Side-chain swaps in a minibinder against a Stenotrophomonas cupin

A tryptophan set in a loop is the landmark of this site on a cupin domain-containing protein from Stenotrophomonas. It shares the site with two prolines and a short strand bearing phenylalanine, glutamate and leucine. The binder is a 65-residue minibinder that meets this surface with two helices.

The target sequence, possibly one domain of the full protein: MSTVDQLVAQLQLAPHPEGGYFRRFHESPQHIIVEGVTRPALTAIHYLLGAGQGSAWHRIDAEEIWQWQAGEPLQLLLWEGNGAAIKQIELGAIGDGRQSLAIVPRGVWQAARPLGSHALVSCMVAPGFLWSGFELMAASSDDAVWLQTHDGWV

The starting binder: NAIVRERRGVYLYYIGQYLKNADKLENKAKGAKDKARLREKLADYALQIKIALRRLVDAIRAALQ

Folding the sequences together gives this model.
Amino acid sequence: MSTVDQLVAQLQLAPHPEGGYFRRFHESPQHIIVEGVTRPALTAIHYLLGAGQGSAWHRIDAEEIWQWQAGEPLQLLLWEGNGAAIKQIELGAIGDGRQSLAIVPRGVWQAARPLGSHALVSCMVAPGFLWSGFELMAASSDDAVWLQTHDGWV
Amino acid sequence: NAIVRERRGVYLYYIGQYLKNADKLENKAKGAKDKARLREKLADYALQIKIALRRLVDAIRAALQ
């Protein structure tokens, strides 16, 4: 039984549509209204990426915090679009150019992959995550083509 | 193809979750609060199905090139 299989069972994770496995473990009972939409003040998930699994390029209508918890380091890419430079962050135990936390601003494209067998993170979203605010980057888009030719994987 | 098989699995998982909760709404839900909760779940699963289907279609297209 692989480490990934063990963590999926231990944390009761389900497959994530963007890649990997996740489960929401917190949803604020307090709600706020943002641009006419009522949503939880905060949501949090466990998020697990195994070898060869990545979080596909996506963006959301809220801030997102990635907090490294266990496993191998995670490579996180941020991109503002329109030919901007790709920002690369390595998440892991603090040291050697790694940090344990990163913040993705609202509306910024993000993608991630483990640098080894797996990475386990927490992802906190404020205001709380809504699937209606989630956008997957189209694989055939000009943005995806640009990223593929500028070391933004894909 | 391993990527296509993986993404097909994710897509089918969310179809299953949608159908399970649709059955609960139709046949088991008790009162307005329970029905509202189930409708919210169904709306979310529909969005997750859309995302998973997009990823599956993209994998199939890549495999055919």

On the binder's first helix, Glu6 hydrogen-bonds to target Gln53, while Val10, Tyr13 and Tyr14 cover target Ala14, Pro15 and Pro17. On the second, Asp44, Leu47, Gln48 and Ile51 gather around target Trp131, and Arg55 reaches target Glu18 and Leu136.

All structures here are predicted, and the effect of each swap is inferred from the modelled interface, with nothing measured. Each design is made from, and compared with, the best one so far, called the parent.

What does R54F do on the second helix? The design is predicted to bind worse. Binder Arg54 only grazes target Leu136, and the phenylalanine rests against target Ala138 instead. A rigid ring may fit this spot awkwardly, even though it finds a contact.

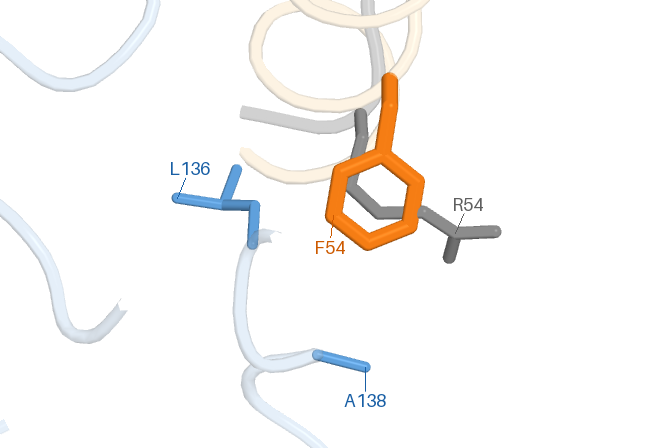
R54F beside target Leu136 and Ala138, with the old side chain in gray, the new one in orange and target residues in blue. In every panel, a dashed line is a polar contact in that particular model; the text counts only contacts that most of the models share.

How does R55K, one position along, fare? Predicted affinity falls sharply. Binder Arg55 hydrogen-bonds to the backbone of target Glu18 and lies against Glu18 and Leu136, whereas the lysine design cannot be placed reliably on the target. Both side chains are positive, so charge alone does not seem to be what this position supplies.

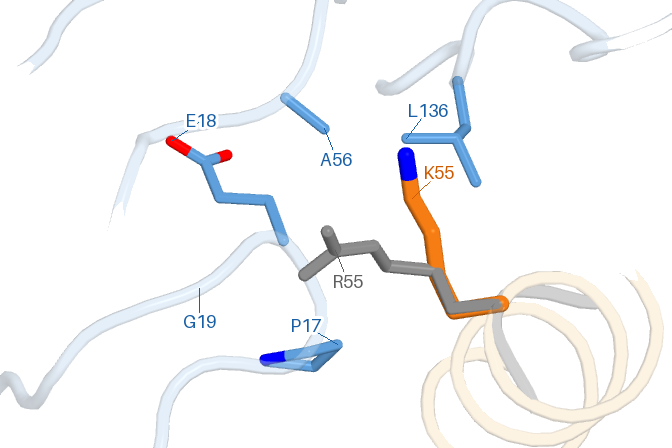
R55K laid onto the parent's pose, with target Pro17, Glu18, Gly19, Ala56 and Leu136.

What happens with D44W, earlier in the same helix? It comes out far behind in the prediction. The binder's small, acidic Asp44 sits against target Trp131, and with tryptophan in its place no trustworthy arrangement of the complex emerges. Size and charge change together, so either could matter.

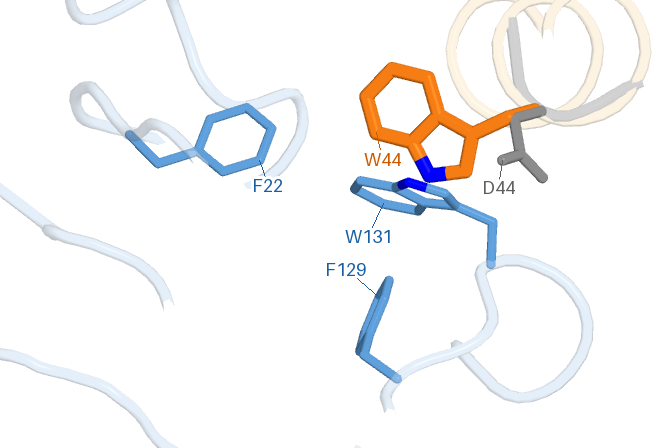
D44W laid onto the parent's pose, with target Phe22, Phe129 and Trp131.

And D44N? This design underperforms badly in silico. Asparagine has nearly the shape of aspartate without the charge, yet it keeps no lasting contact with target Trp131, and the binder shifts. Bulk cannot account for that, which suggests a role for the carboxylate itself.

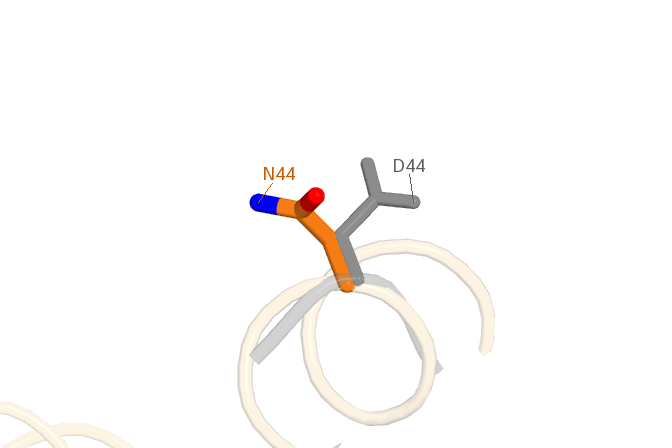
D44N with the parent laid onto the new pose and no target residue near enough to draw.

What does D44S give? It is predicted to bind much worse. Serine is polar but shorter than aspartate and neutral. The position loses its hold on target Trp131, and again the binder moves.

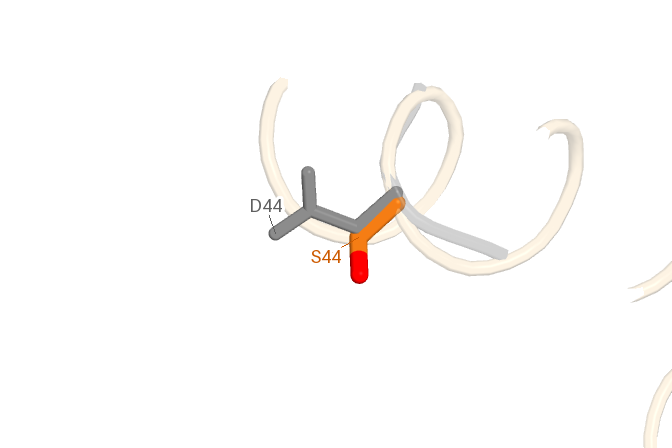
D44S with the parent laid onto the new pose and no target residue within drawing range.

Where does D44L land? It lands far behind the parent in the prediction. Leucine might be expected to suit an indole ring, but it makes no consistent contact with target Trp131. All four replacements remove a negative charge, the simplest common cause, although the aspartate's contact does not reveal why charge would matter.

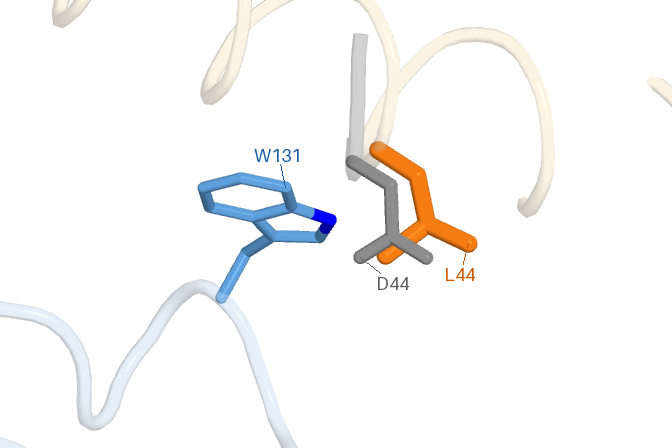
D44L beside target Trp131.

What is the effect of Y13S on the first helix? Predicted affinity falls. The ring of binder Tyr13 covers target Ala14 and Pro15, and serine is probably too short to do so. The binder shifts: its Gln17 and Tyr18 meet target Pro15, Tyr18 also hydrogen-bonding to that backbone, while its Tyr14 leaves target Pro17. The new contacts apparently do not repay the loss.

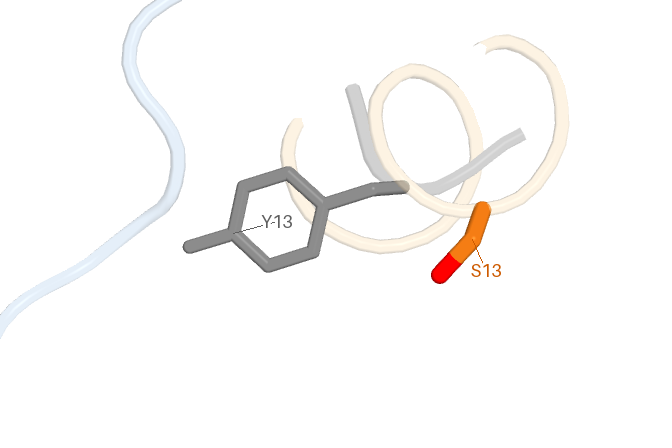
Y13S with the parent laid onto the new pose and no target residue close enough to show.

How does R54Q compare with the parent? It is predicted to bind better and becomes the new parent. Where the arginine only brushes target Leu136, binder Gln54 settles against it. A neutral, flexible side chain plausibly lies more comfortably beside a leucine than a charged one does, and adapts more readily than a phenyl ring.

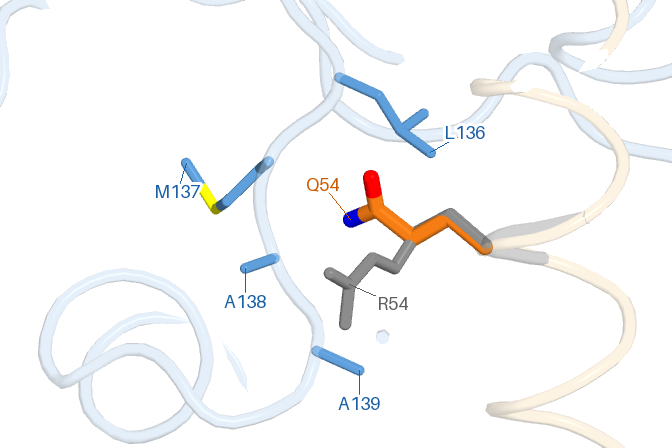
R54Q with target Leu136, Met137, Ala138 and Ala139.

What follows from Q54M at the same position? Predicted affinity rises, and the methionine is carried forward. It keeps the contact with target Leu136, and binder Tyr14 gains one with target Pro15. Methionine is flexible like glutamine but trades the polar amide for a thioether, likely a better match for leucine's hydrocarbon surface.

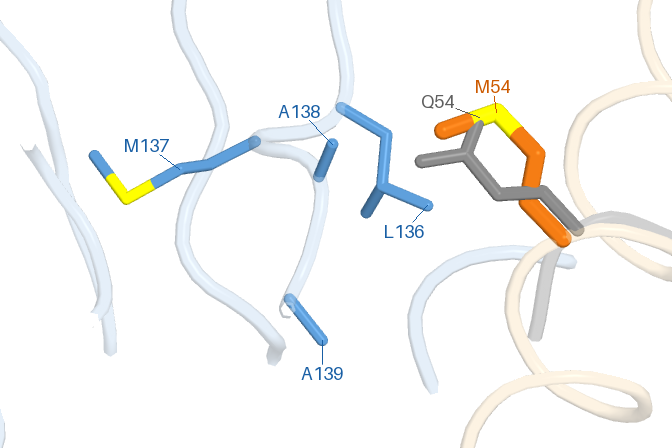
Q54M with target Leu136, Met137, Ala138 and Ala139.

What about A52L, also on the second helix? The swap is predicted to destabilize the complex severely. Binder Ala52 lies just within reach of target Pro17, while leucine finds no stable partner. The binder moves, separating its Glu6 from target Gln53, its Met54 from Leu136 and its Arg55 from Ala56. There may be room here only for a small residue.

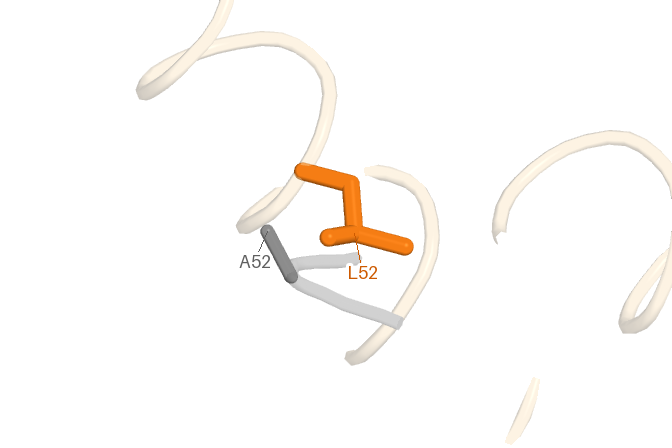
A52L, with no target residue near enough to draw.

How does I51W turn out? It outperforms the parent in silico and takes its place. Binder Ile51 touches target Pro17, Trp131, Phe134 and Leu136, whereas the tryptophan lies along the target strand at Phe134, Glu135 and Leu136. Binder Arg55 gains a hydrogen bond to the backbone of target Pro17 but leaves Ala56, and binder Tyr14 gives up its added contact with Pro15. The broad indole may cover the strand well enough to outweigh those losses.

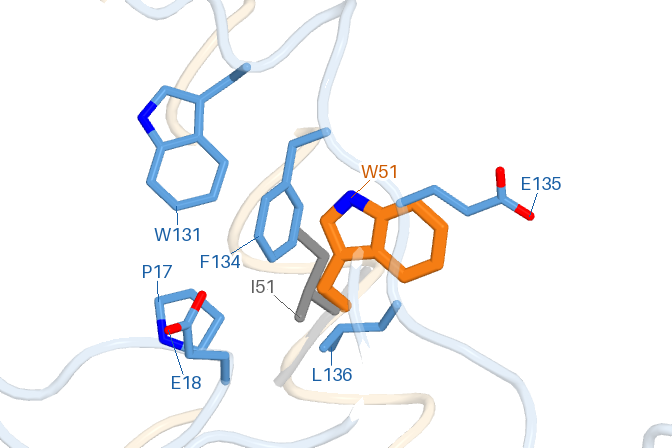
I51W among target Pro17, Glu18, Trp131, Phe134, Glu135 and Leu136.

What does V10A change on the first helix? The design comes out behind in the prediction. Both valine and alanine touch target Pro15, so the partner stays the same. Alanine has two fewer carbons and presumably covers less of the proline ring.

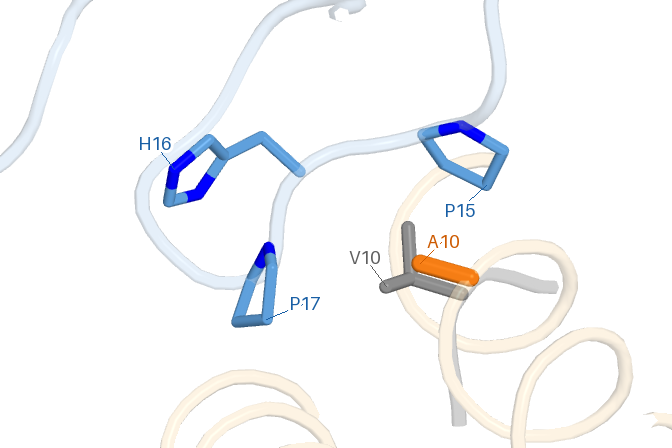
V10A with target Pro15, His16 and Pro17.

What comes of R55L? Predicted affinity is about level, and the parent keeps its arginine. Leucine forfeits the hydrogen bonds to the backbone of target Pro17 and Glu18, but still lies against Glu18 and Leu136 and adds Ala56. Nonpolar contact may make up for the lost bonds. Lysine, tried in an earlier parent, perhaps offers neither arginine's bonding geometry nor leucine's compact, uncharged surface.

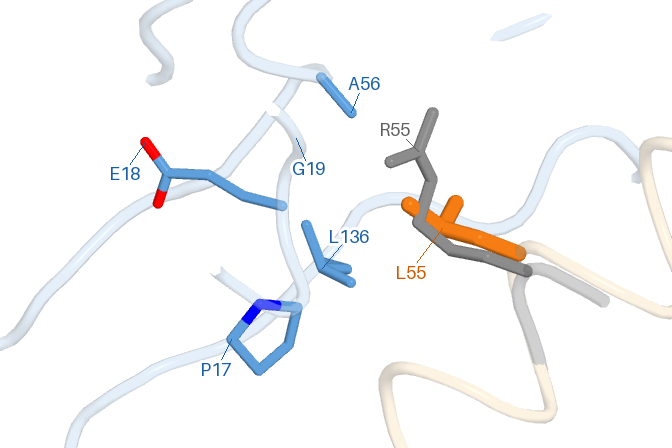
R55L with target Pro17, Glu18, Gly19, Ala56 and Leu136.

How does the first helix respond to Y14L? The design performs about the same in silico, and the swap is not kept. Binder Tyr14 hydrogen-bonds to the backbone of target Pro15 and rests on Pro17, while leucine has no persistent target contact. The contacts do not explain why this costs so little.

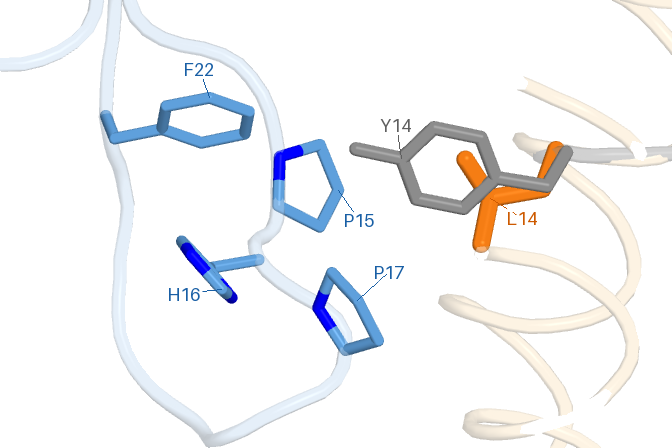
Y14L with target Pro15, His16, Pro17 and Phe22.

What is the result of W51K? It is predicted to bind far worse. The contacts of binder Trp51 with target Phe134, Glu135 and Leu136 disappear, lysine forms no steady ones, and the binder adopts a different pose. Since isoleucine and tryptophan both engage this largely nonpolar patch, a slender, charged side chain seems ill suited to it.

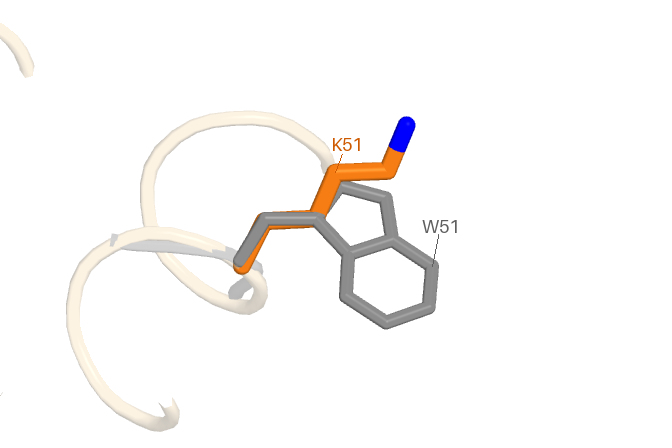
W51K with the parent laid onto the new pose and no target residue within drawing range.

And Y14R, back on the first helix? Predicted affinity drops steeply. With arginine replacing the tyrosine that meets target Pro15 and Pro17, the binder has no dependable placement. Leucine is tolerated here, so the likelier trouble is a long, positive side chain beside the prolines, more than the missing hydrogen bond.

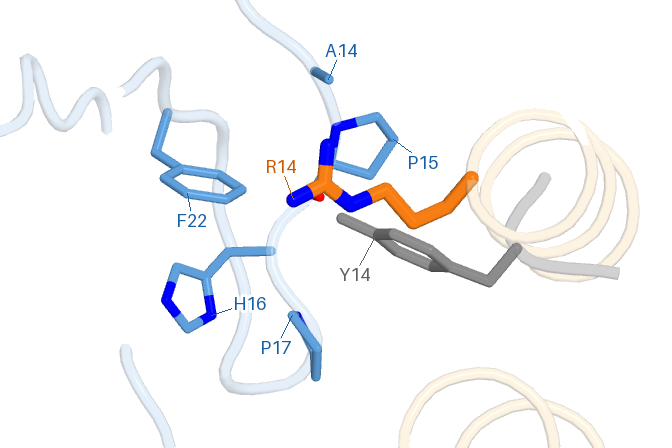
Y14R with target Ala14, Pro15, His16, Pro17 and Phe22.

How does Q48Y fare on the second helix? It underperforms by a wide margin in silico. Like binder Gln48, the tyrosine touches target Pro17 and Trp131, and it adds a hydrogen bond to Trp131. Around it, binder Tyr14 trades its contact with target Pro17 for one with Pro15, binder Trp51 trades Glu135 for Pro17, and binder Leu47 loses Ser132. The larger ring may unsettle its neighbors at a cost that the new bond cannot cover.

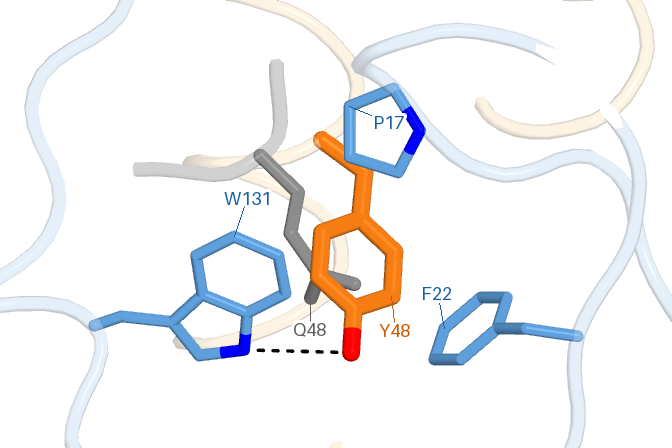
Q48Y with target Pro17, Phe22 and Trp131.

Which design is best overall? It is the one carrying I51W+R54M, with the methionine reached by way of glutamine. It is predicted to bind far better than the starting binder, and its interface is modelled with confidence.

Its sequence: NAIVRERRGVYLYYIGQYLKNADKLENKAKGAKDKARLREKLADYALQIKWALMRLVDAIRAALQ

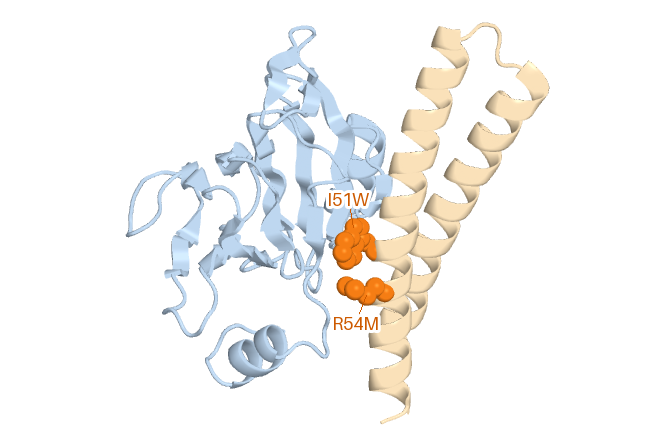
The whole final complex, with the target in pale blue, the binder in pale orange and the side chains that differ from the start as orange spheres.

What does this target want from a binder? Along the target strand from Phe134 to Leu136, the predictions favor nonpolar cover: a broad aromatic at binder position 51 and a flexible, uncharged side chain at 54. Methionine does best among those tried at 54, reaching target Leu136 and Ala138 in the final model. Position 55 accepts either arginine, which bonds to the target backbone, or leucine. Around target Trp131, they favor keeping binder Asp44 and Gln48. Over the target's prolines, they prefer valine to alanine at 10 and tyrosine to serine at 13, with tyrosine or leucine at 14 and a small alanine at 52. Binder Glu6, Leu47 and Asp58 also make contact, the last bonding to the backbone of target Ala139, but their importance is untested.

The predictions argue against lysine at binder positions 51 or 55, arginine at 14, an aromatic ring at 48 or 54, added bulk at 52, and every replacement tried for Asp44. They favor side chains that improve the nonpolar fit along the strand while leaving the binder seated where it is.